Side-chain substitutions in an antibody against a blue copper protein

A binder at this site had to cover a stretch of β-strands and loops where aromatic, aliphatic and proline side chains lie among polar and acidic ones. The chemical problem was to bury the nonpolar surface while accommodating the polar groups beside it. The target was a blue (type 1) copper domain-containing protein from Gemmatimonadota, possibly just one domain of it, and the binder was an antibody Fv.

Target sequence: MGRLLALLATIVLFAGCGGHDVSGPMAPESAAVSMPGFSFTPFTTTIVVGETVTYDFPAESHNVIFAKVTGAPADIQETTNQKVTRSFLTAGTFPYDCTIHPGMSAVVVVR

Starting design: VH: DVQLQESGPGLVKPSQSLSLTCSVTGYSITSGYYWSWIRQFPGNKLEWMGYISFDGDTYFNPSLKSRFSITRDTSKNQFFLKLNSVTTEDTATYYCTRNHDFGGALAFWGQGTSVTVSS VL: DIQLTQTTSSLSASLGDRVTISCRASQDVDIFLNWYQQKPDGTVKLLIYYASVLESGVPSRFTASGSGRDYSLAISNLEQEDIATYFCQQDDSKPYTFGGGTKLEIK

Predicted starting complex, target first:
Amino acid sequence: MGRLLALLATIVLFAGCGGHDVSGPMAPESAAVSMPGFSFTPFTTTIVVGETVTYDFPAESHNVIFAKVTGAPADIQETTNQKVTRSFLTAGTFPYDCTIHPGMSAVVVVR
Amino acid sequence: DVQLQESGPGLVKPSQSLSLTCSVTGYSITSGYYWSWIRQFPGNKLEWMGYISFDGDTYFNPSLKSRFSITRDTSKNQFFLKLNSVTTEDTATYYCTRNHDFGGALAFWGQGTSVTVSS
Amino acid sequence: DIQLTQTTSSLSASLGDRVTISCRASQDVDIFLNWYQQKPDGTVKLLIYYASVLESGVPSRFTASGSGRDYSLAISNLEQEDIATYFCQQDDSKPYTFGGGTKLEIK
Repeated sequence: MGRLLALLATIVLFAGCGGHDVSGPMAPESAAVSMPGFSFTPFTTTIVVGETVTYDFPAESHNVIFAKVTGAPADIQETTNQKVTRSFLTAGTFPYDCTIHPGMSAVVVVR
Repeated sequence: DVQLQESGPGLVKPSQSLSLTCSVTGYSITSGYYWSWIRQFPGNKLEWMGYISFDGDTYFNPSLKSRFSITRDTSKNQFFLKLNSVTTEDTATYYCTRNHDFGGALAFWGQGTSVTVSS
Repeated sequence: DIQLTQTTSSLSASLGDRVTISCRASQDVDIFLNWYQQKPDGTVKLLIYYASVLESGVPSRFTASGSGRDYSLAISNLEQEDIATYFCQQDDSKPYTFGGGTKLEIK
């Protein structure tokens, strides 16, 4: 099993000039996970508390089932051909897998 | 319930080959996961020896060079260790393992089998 | 090969104590650091994976943290059943390697 492509685990998007200003809640920065070849890419997604992850489901059916760690967001049931977003409101490490395809797993690290 | 159990001879003479069996119940070794051999030397040092994957791919620790191989019998749901040209330095307790649903951590371990290499 | 060093080979503590066991890697292993408990009878059990995630069925008095090269396992409210040797292990790169172990004894 070994390490997967962790260096590209986080995609941070900034909309307009809305940086990390504290005048009100900022739109959280987001990361994306794709699912090529029965894998989650990137294997490690690193975000900060309050940010989101967008799961880009291909035509092949998958789910996203989180390990039972306090603060993990809701599971995503079997889905095809759509983007589904999850917010992470708790710092921690949140493993997940696709229970349809054994060995298809990944992790979100929230700092 | 996945269970792993090691079996094989407890005593092997130097220069001979060591062969061990890991018998797996509760899950087919061809259906998923990575199936590994670990050994523990006197003095508690642990060494990861290598794996055979569900699809038959193998990786062996370079420290073992060409002396070591892993094979399997899928009809018996077993995988095997073979270590050639053993010396007293191969005296250890041998464990078979399966990795975790979430990554490469070793989630299931057999009970271990003690092997002594002695004249 | 990635070397893992547990500088404390043996430690003694009292029931109810909190102890911390350290593991230092020779290079960055990110979150790919696991902890195992080996009981005196030789049985081995996974405690922690991904540096900090508690394995199912493991008591919550076990916690772990770390990143980069420095990792620790903490055990709170020590119980008699915690008499064991504790090993860190990395699965960031092959060959996977273990620390030398820390033997915990309870007075």

All structures and outcomes here came from a prediction model rather than measurement, and real binding may differ. H: and L: mark the antibody's heavy and light chains, each numbered sequentially, and residues without a prefix belong to the target.

At the start, H:F102 rested on A67, P95, Y96 and D97. The light chain covered F43, T93, P95, V107 and V109, and L:D92 formed a salt bridge with R3. Each mutant was made from the best design so far and compared with it.

(1) L:I31→V, in CDR-L1, was predicted to impair binding. The isoleucine had packed against the strand residues V107 and V109, whereas valine, one carbon smaller, only grazed them and T44. H:Y51 and L:Y96 picked up contacts with M1, but these apparently did not make up for the looser fit.

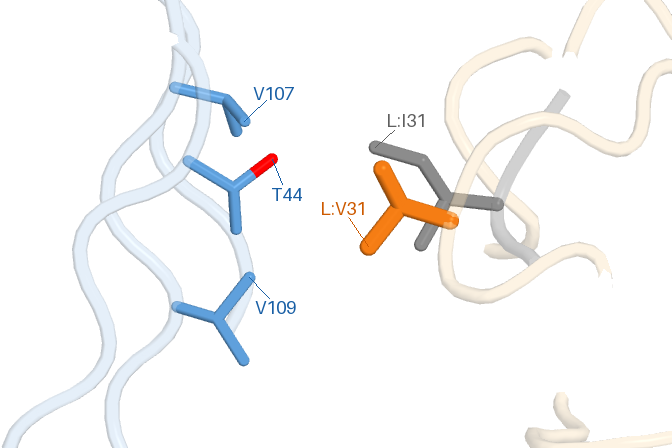
L:I31→V beside T44, V107 and V109, with the old side chain gray, the new one orange and target residues blue, as in all the close-ups. Here and below, any dashes link polar atoms that lie close in one sampled model; only those that persist from model to model count as bonds in the text.

(2) With H:G32→R, in CDR-H1, predicted affinity stayed about the same. The glycine had made no consistent contact, while the arginine lay against the loop residues P102 and G103, and the antibody shifted on the target. The added contact brought no net gain, and the starting design was retained.

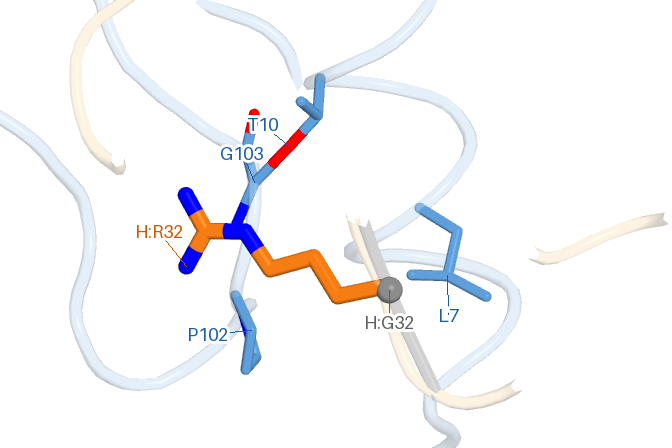
H:G32→R near P102 and G103, with the old binder laid onto the new pose.

(3) L:V53→I, in CDR-L2, left predicted binding essentially unchanged. Isoleucine kept the valine's contacts with T93 and P95 and also reached V69. However, the pose moved, and L:Y49 lost P95 while L:Y50 lost F43. The gain and losses may have cancelled, and valine stayed.

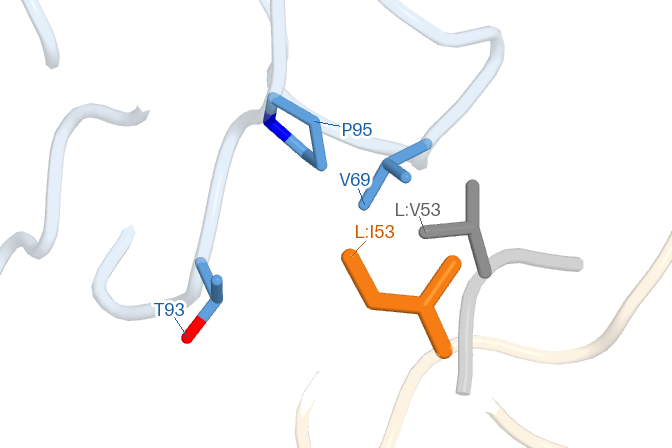
L:V53→I with V69, T93 and P95.

(4) Predicted affinity fell with L:Y50→W, also in CDR-L2. The tyrosine had spanned F43, T93, P95 and V107. Tryptophan kept three of these but missed T93, and L:I31 lost touch with V109. The larger double ring probably fitted this surface less well and disturbed the packing nearby.

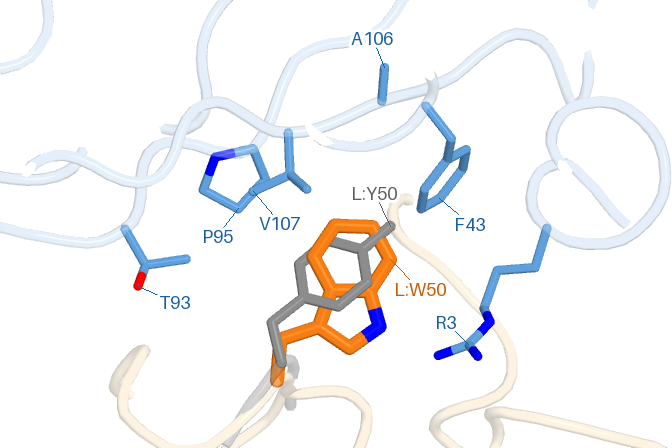
L:Y50→W among F43, T93, P95 and V107.

(5) The CDR-L3 mutant L:D92→E was about level with the starting design by the score, and was not adopted. Glutamate preserved the negative charge on a longer side chain, but it lost the salt bridge with R3 and found no other lasting partner. That ion pair therefore seemed to contribute little.

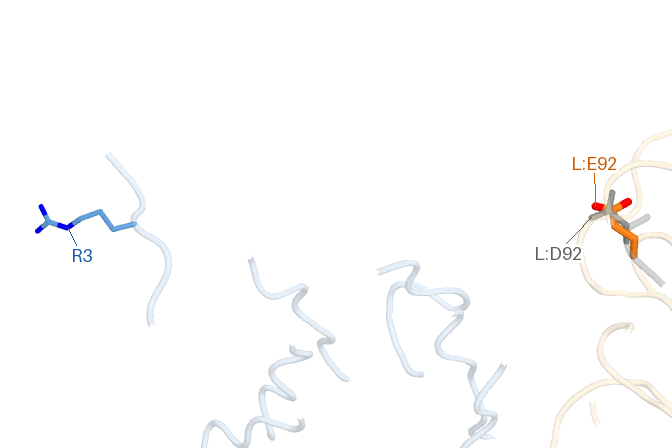
L:D92→E and the target's R3.

(6) Predicted binding was far weaker with L:D92→L. The model could no longer place the antibody reliably, so there were no new contacts to interpret. Losing the R3 salt bridge was an unlikely explanation on its own, since glutamate had lost it harmlessly. The position may instead have needed an acidic, or at least polar, side chain.

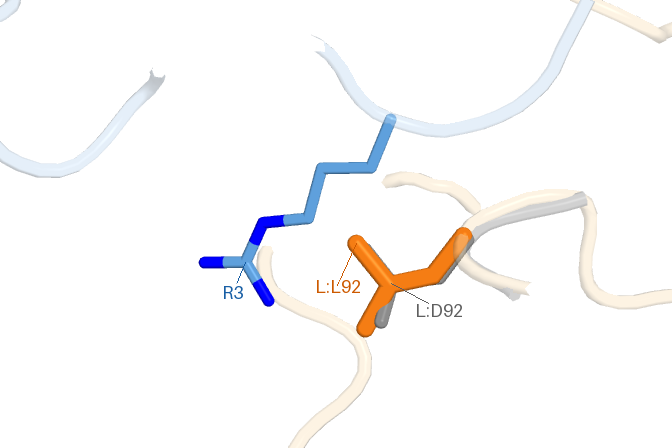
L:D92→L near R3, with the mutant laid onto the earlier design's pose.

(7) H:F102→G, in CDR-H3, sent predicted affinity sharply down. The phenylalanine had covered A67, P95, Y96 and D97, and without it no dependable pose emerged. Glycine removes the whole side chain and frees the backbone, so the loop probably lost both a hydrophobic anchor and some of its shape.

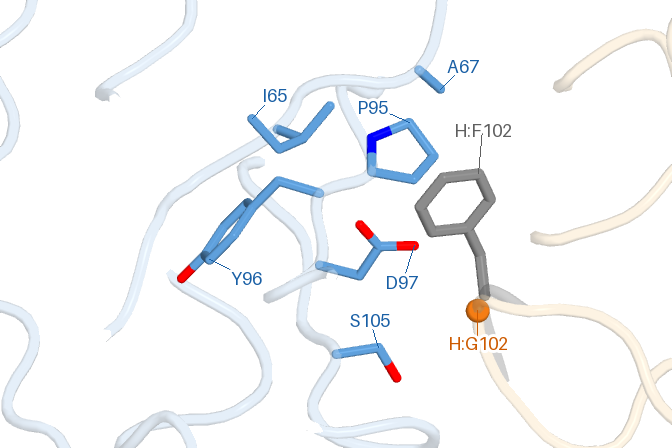
H:F102→G with A67, P95, Y96 and D97.

(8) H:F54→R, in CDR-H2, was predicted to improve binding. The phenylalanine had no stable contact with the target, and the arginine only brushed P102, but H:Y33 now packed against that proline. The benefit may thus have been indirect, with a tyrosine ring settling against a proline ring, a commonly favorable pairing. This mutant became the best design so far.

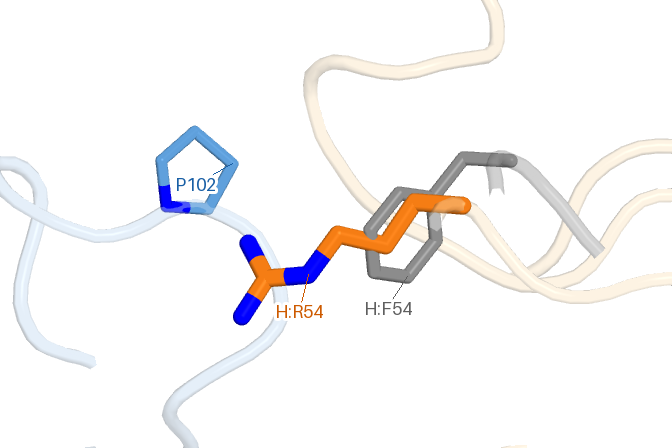
H:F54→R near the target's P102.

(9) When L:I31→V was made in the design carrying H:R54, predicted affinity was much lower. Valine held on to V109 but lost V107, and the pose shifted. As in the first mutant, the shorter side chain seemed unable to sit firmly on both target valines.

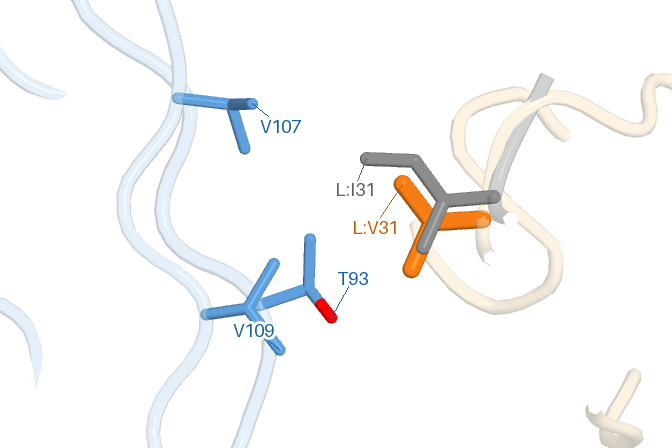
L:I31→V with T93, V107 and V109.

(10) The framework substitution L:Y49→V was far inferior by the score. The tyrosine had rested on P95, and with valine the model found no trustworthy arrangement of the complex. That contact alone hardly explained the result, because mutant 3 had lost it at no net cost. The ring may also have supported the neighboring binding loops.

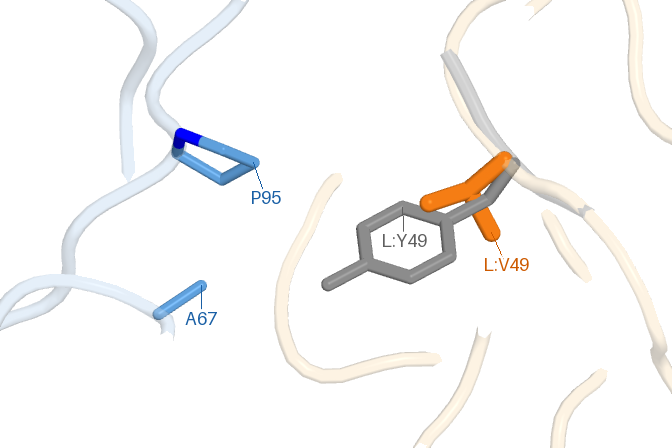
L:Y49→V near A67 and P95, with the mutant laid onto the earlier design's pose.

(11) Predicted affinity rose with H:G104→R, in CDR-H3. Neither residue touched the target consistently. Elsewhere in the loop, H:F102 gained a contact with F66, and H:D101 lost a backbone hydrogen bond to S105. Replacing a flexible glycine may have reshaped the loop and seated the phenylalanine better, though the contacts did not settle the cause. H:R104 joined H:R54 in the best design so far.

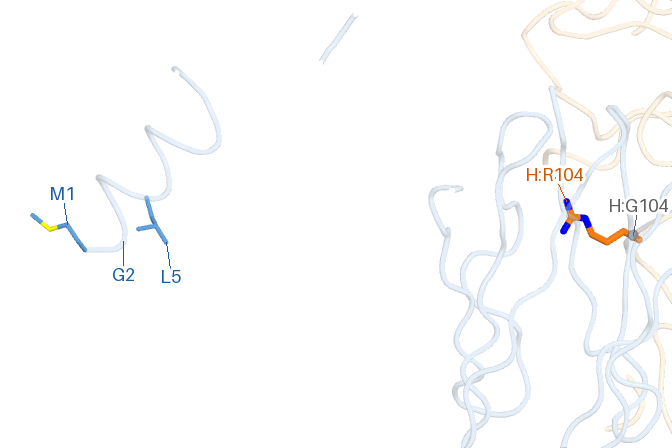
H:G104→R with the target's M1, G2 and L5.

(12) L:I31→V, now alongside both arginines, gave weaker predicted binding. Once more the valine packed on V109 and let go of V107. A penalty in three backgrounds made a good case that isoleucine's extra carbon was useful here.

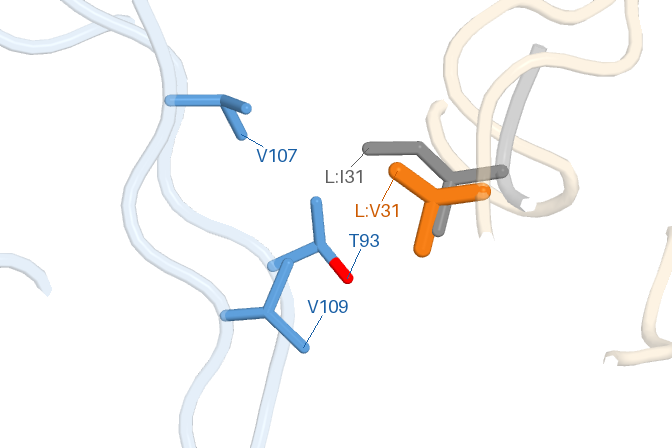
L:I31→V beside T93, V107 and V109.

(13) H:D101→G, in CDR-H3, was predicted to impair binding severely. The aspartate had sat close to the target's D97, where the two negative charges should repel, yet the glycine mutant had no reliable pose. Any relief from repulsion was perhaps outweighed by extra backbone freedom right beside H:F102.

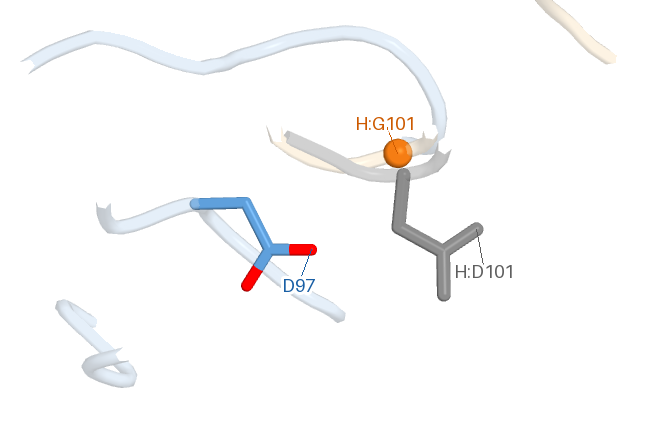
H:D101→G opposite D97.

(14) With L:Y50→W in the design carrying both arginines, predicted affinity fell steeply. The tyrosine had still covered F43, T93, P95 and V107, but this time tryptophan gave no credible placement of the antibody. Together with mutant 4, this suggested that the bulkier ring was a poor match for the space.

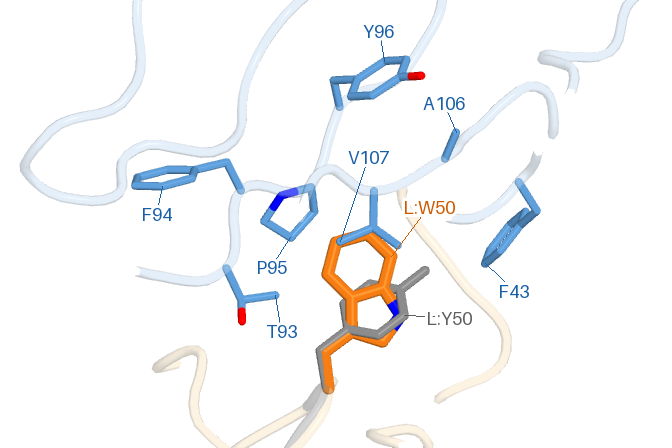
L:Y50→W near F43, T93, P95 and V107, with the mutant laid onto the earlier design's pose.

(15) Predicted binding was stronger with H:D101→R. Where the aspartate had faced D97 with a like charge, arginine packed against it and formed a salt bridge. Unlike glycine, it offered an attractive partner without loosening the backbone, which plausibly explained their opposite outcomes. It was carried forward in the best design so far.

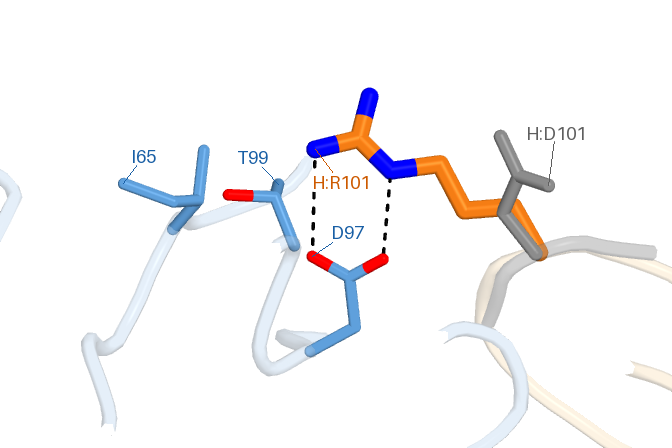
H:D101→R with I65, D97 and T99.

(16) L:V53→L made little difference to predicted affinity. Like isoleucine earlier, leucine kept T93 and P95 and added V69, while L:Y49 lost its contact with P95. A larger aliphatic side chain again appeared to trade one contact for another, so valine was kept.

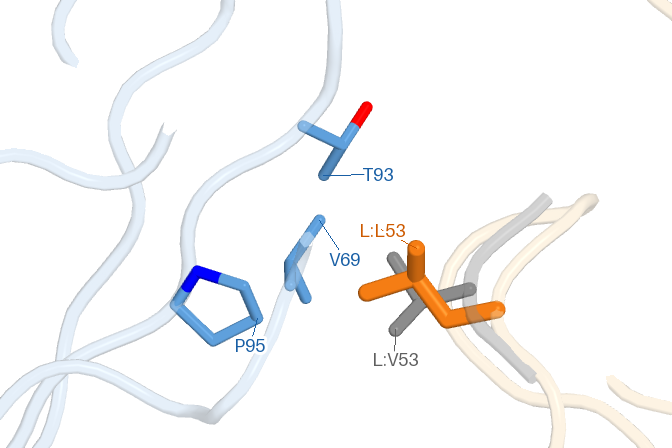
L:V53→L with V69, T93 and P95.

The best design overall was mutant 15, which combined H:F54→R, H:G104→R and H:D101→R with the original light chain. Its interface was modelled with confidence, and its predicted affinity was far higher than at the start.

Final design: VH: DVQLQESGPGLVKPSQSLSLTCSVTGYSITSGYYWSWIRQFPGNKLEWMGYISRDGDTYFNPSLKSRFSITRDTSKNQFFLKLNSVTTEDTATYYCTRNHRFGRALAFWGQGTSVTVSS VL: DIQLTQTTSSLSASLGDRVTISCRASQDVDIFLNWYQQKPDGTVKLLIYYASVLESGVPSRFTASGSGRDYSLAISNLEQEDIATYFCQQDDSKPYTFGGGTKLEIK

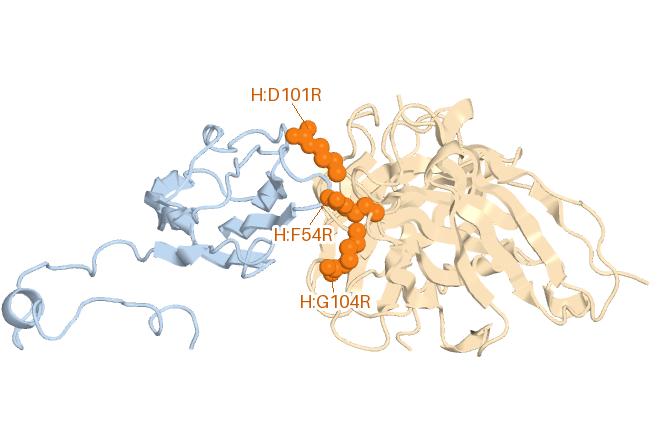
The whole final complex, with the target pale blue, the binder pale orange and the side chains that differ from the start as orange spheres.

For this target, the predictions favored a closely fitted nonpolar surface centered on P95. H:F102 supplied an aromatic ring against F66, A67, P95, Y96 and D97, and L:Y50 supplied another across F43, T93, P95 and V107. L:Y49 added a tyrosine on P95, and L:F32 lay on F43. The V107 and V109 pair was better covered by isoleucine than by valine at L:31, whereas L:53, over T93 and P95, accepted valine, isoleucine or leucine.

Around that surface, the predictions favored a positive side chain at H:101 to pair with D97, and H:Y33 against P102 and G103. Arginine was also preferred at H:54 and H:104, probably for indirect reasons. Either acidic residue served at L:92, even without a salt bridge to R3. The substitutions to avoid were glycine at H:101 or H:102, valine at L:31 or L:49, tryptophan at L:50 and leucine at L:92.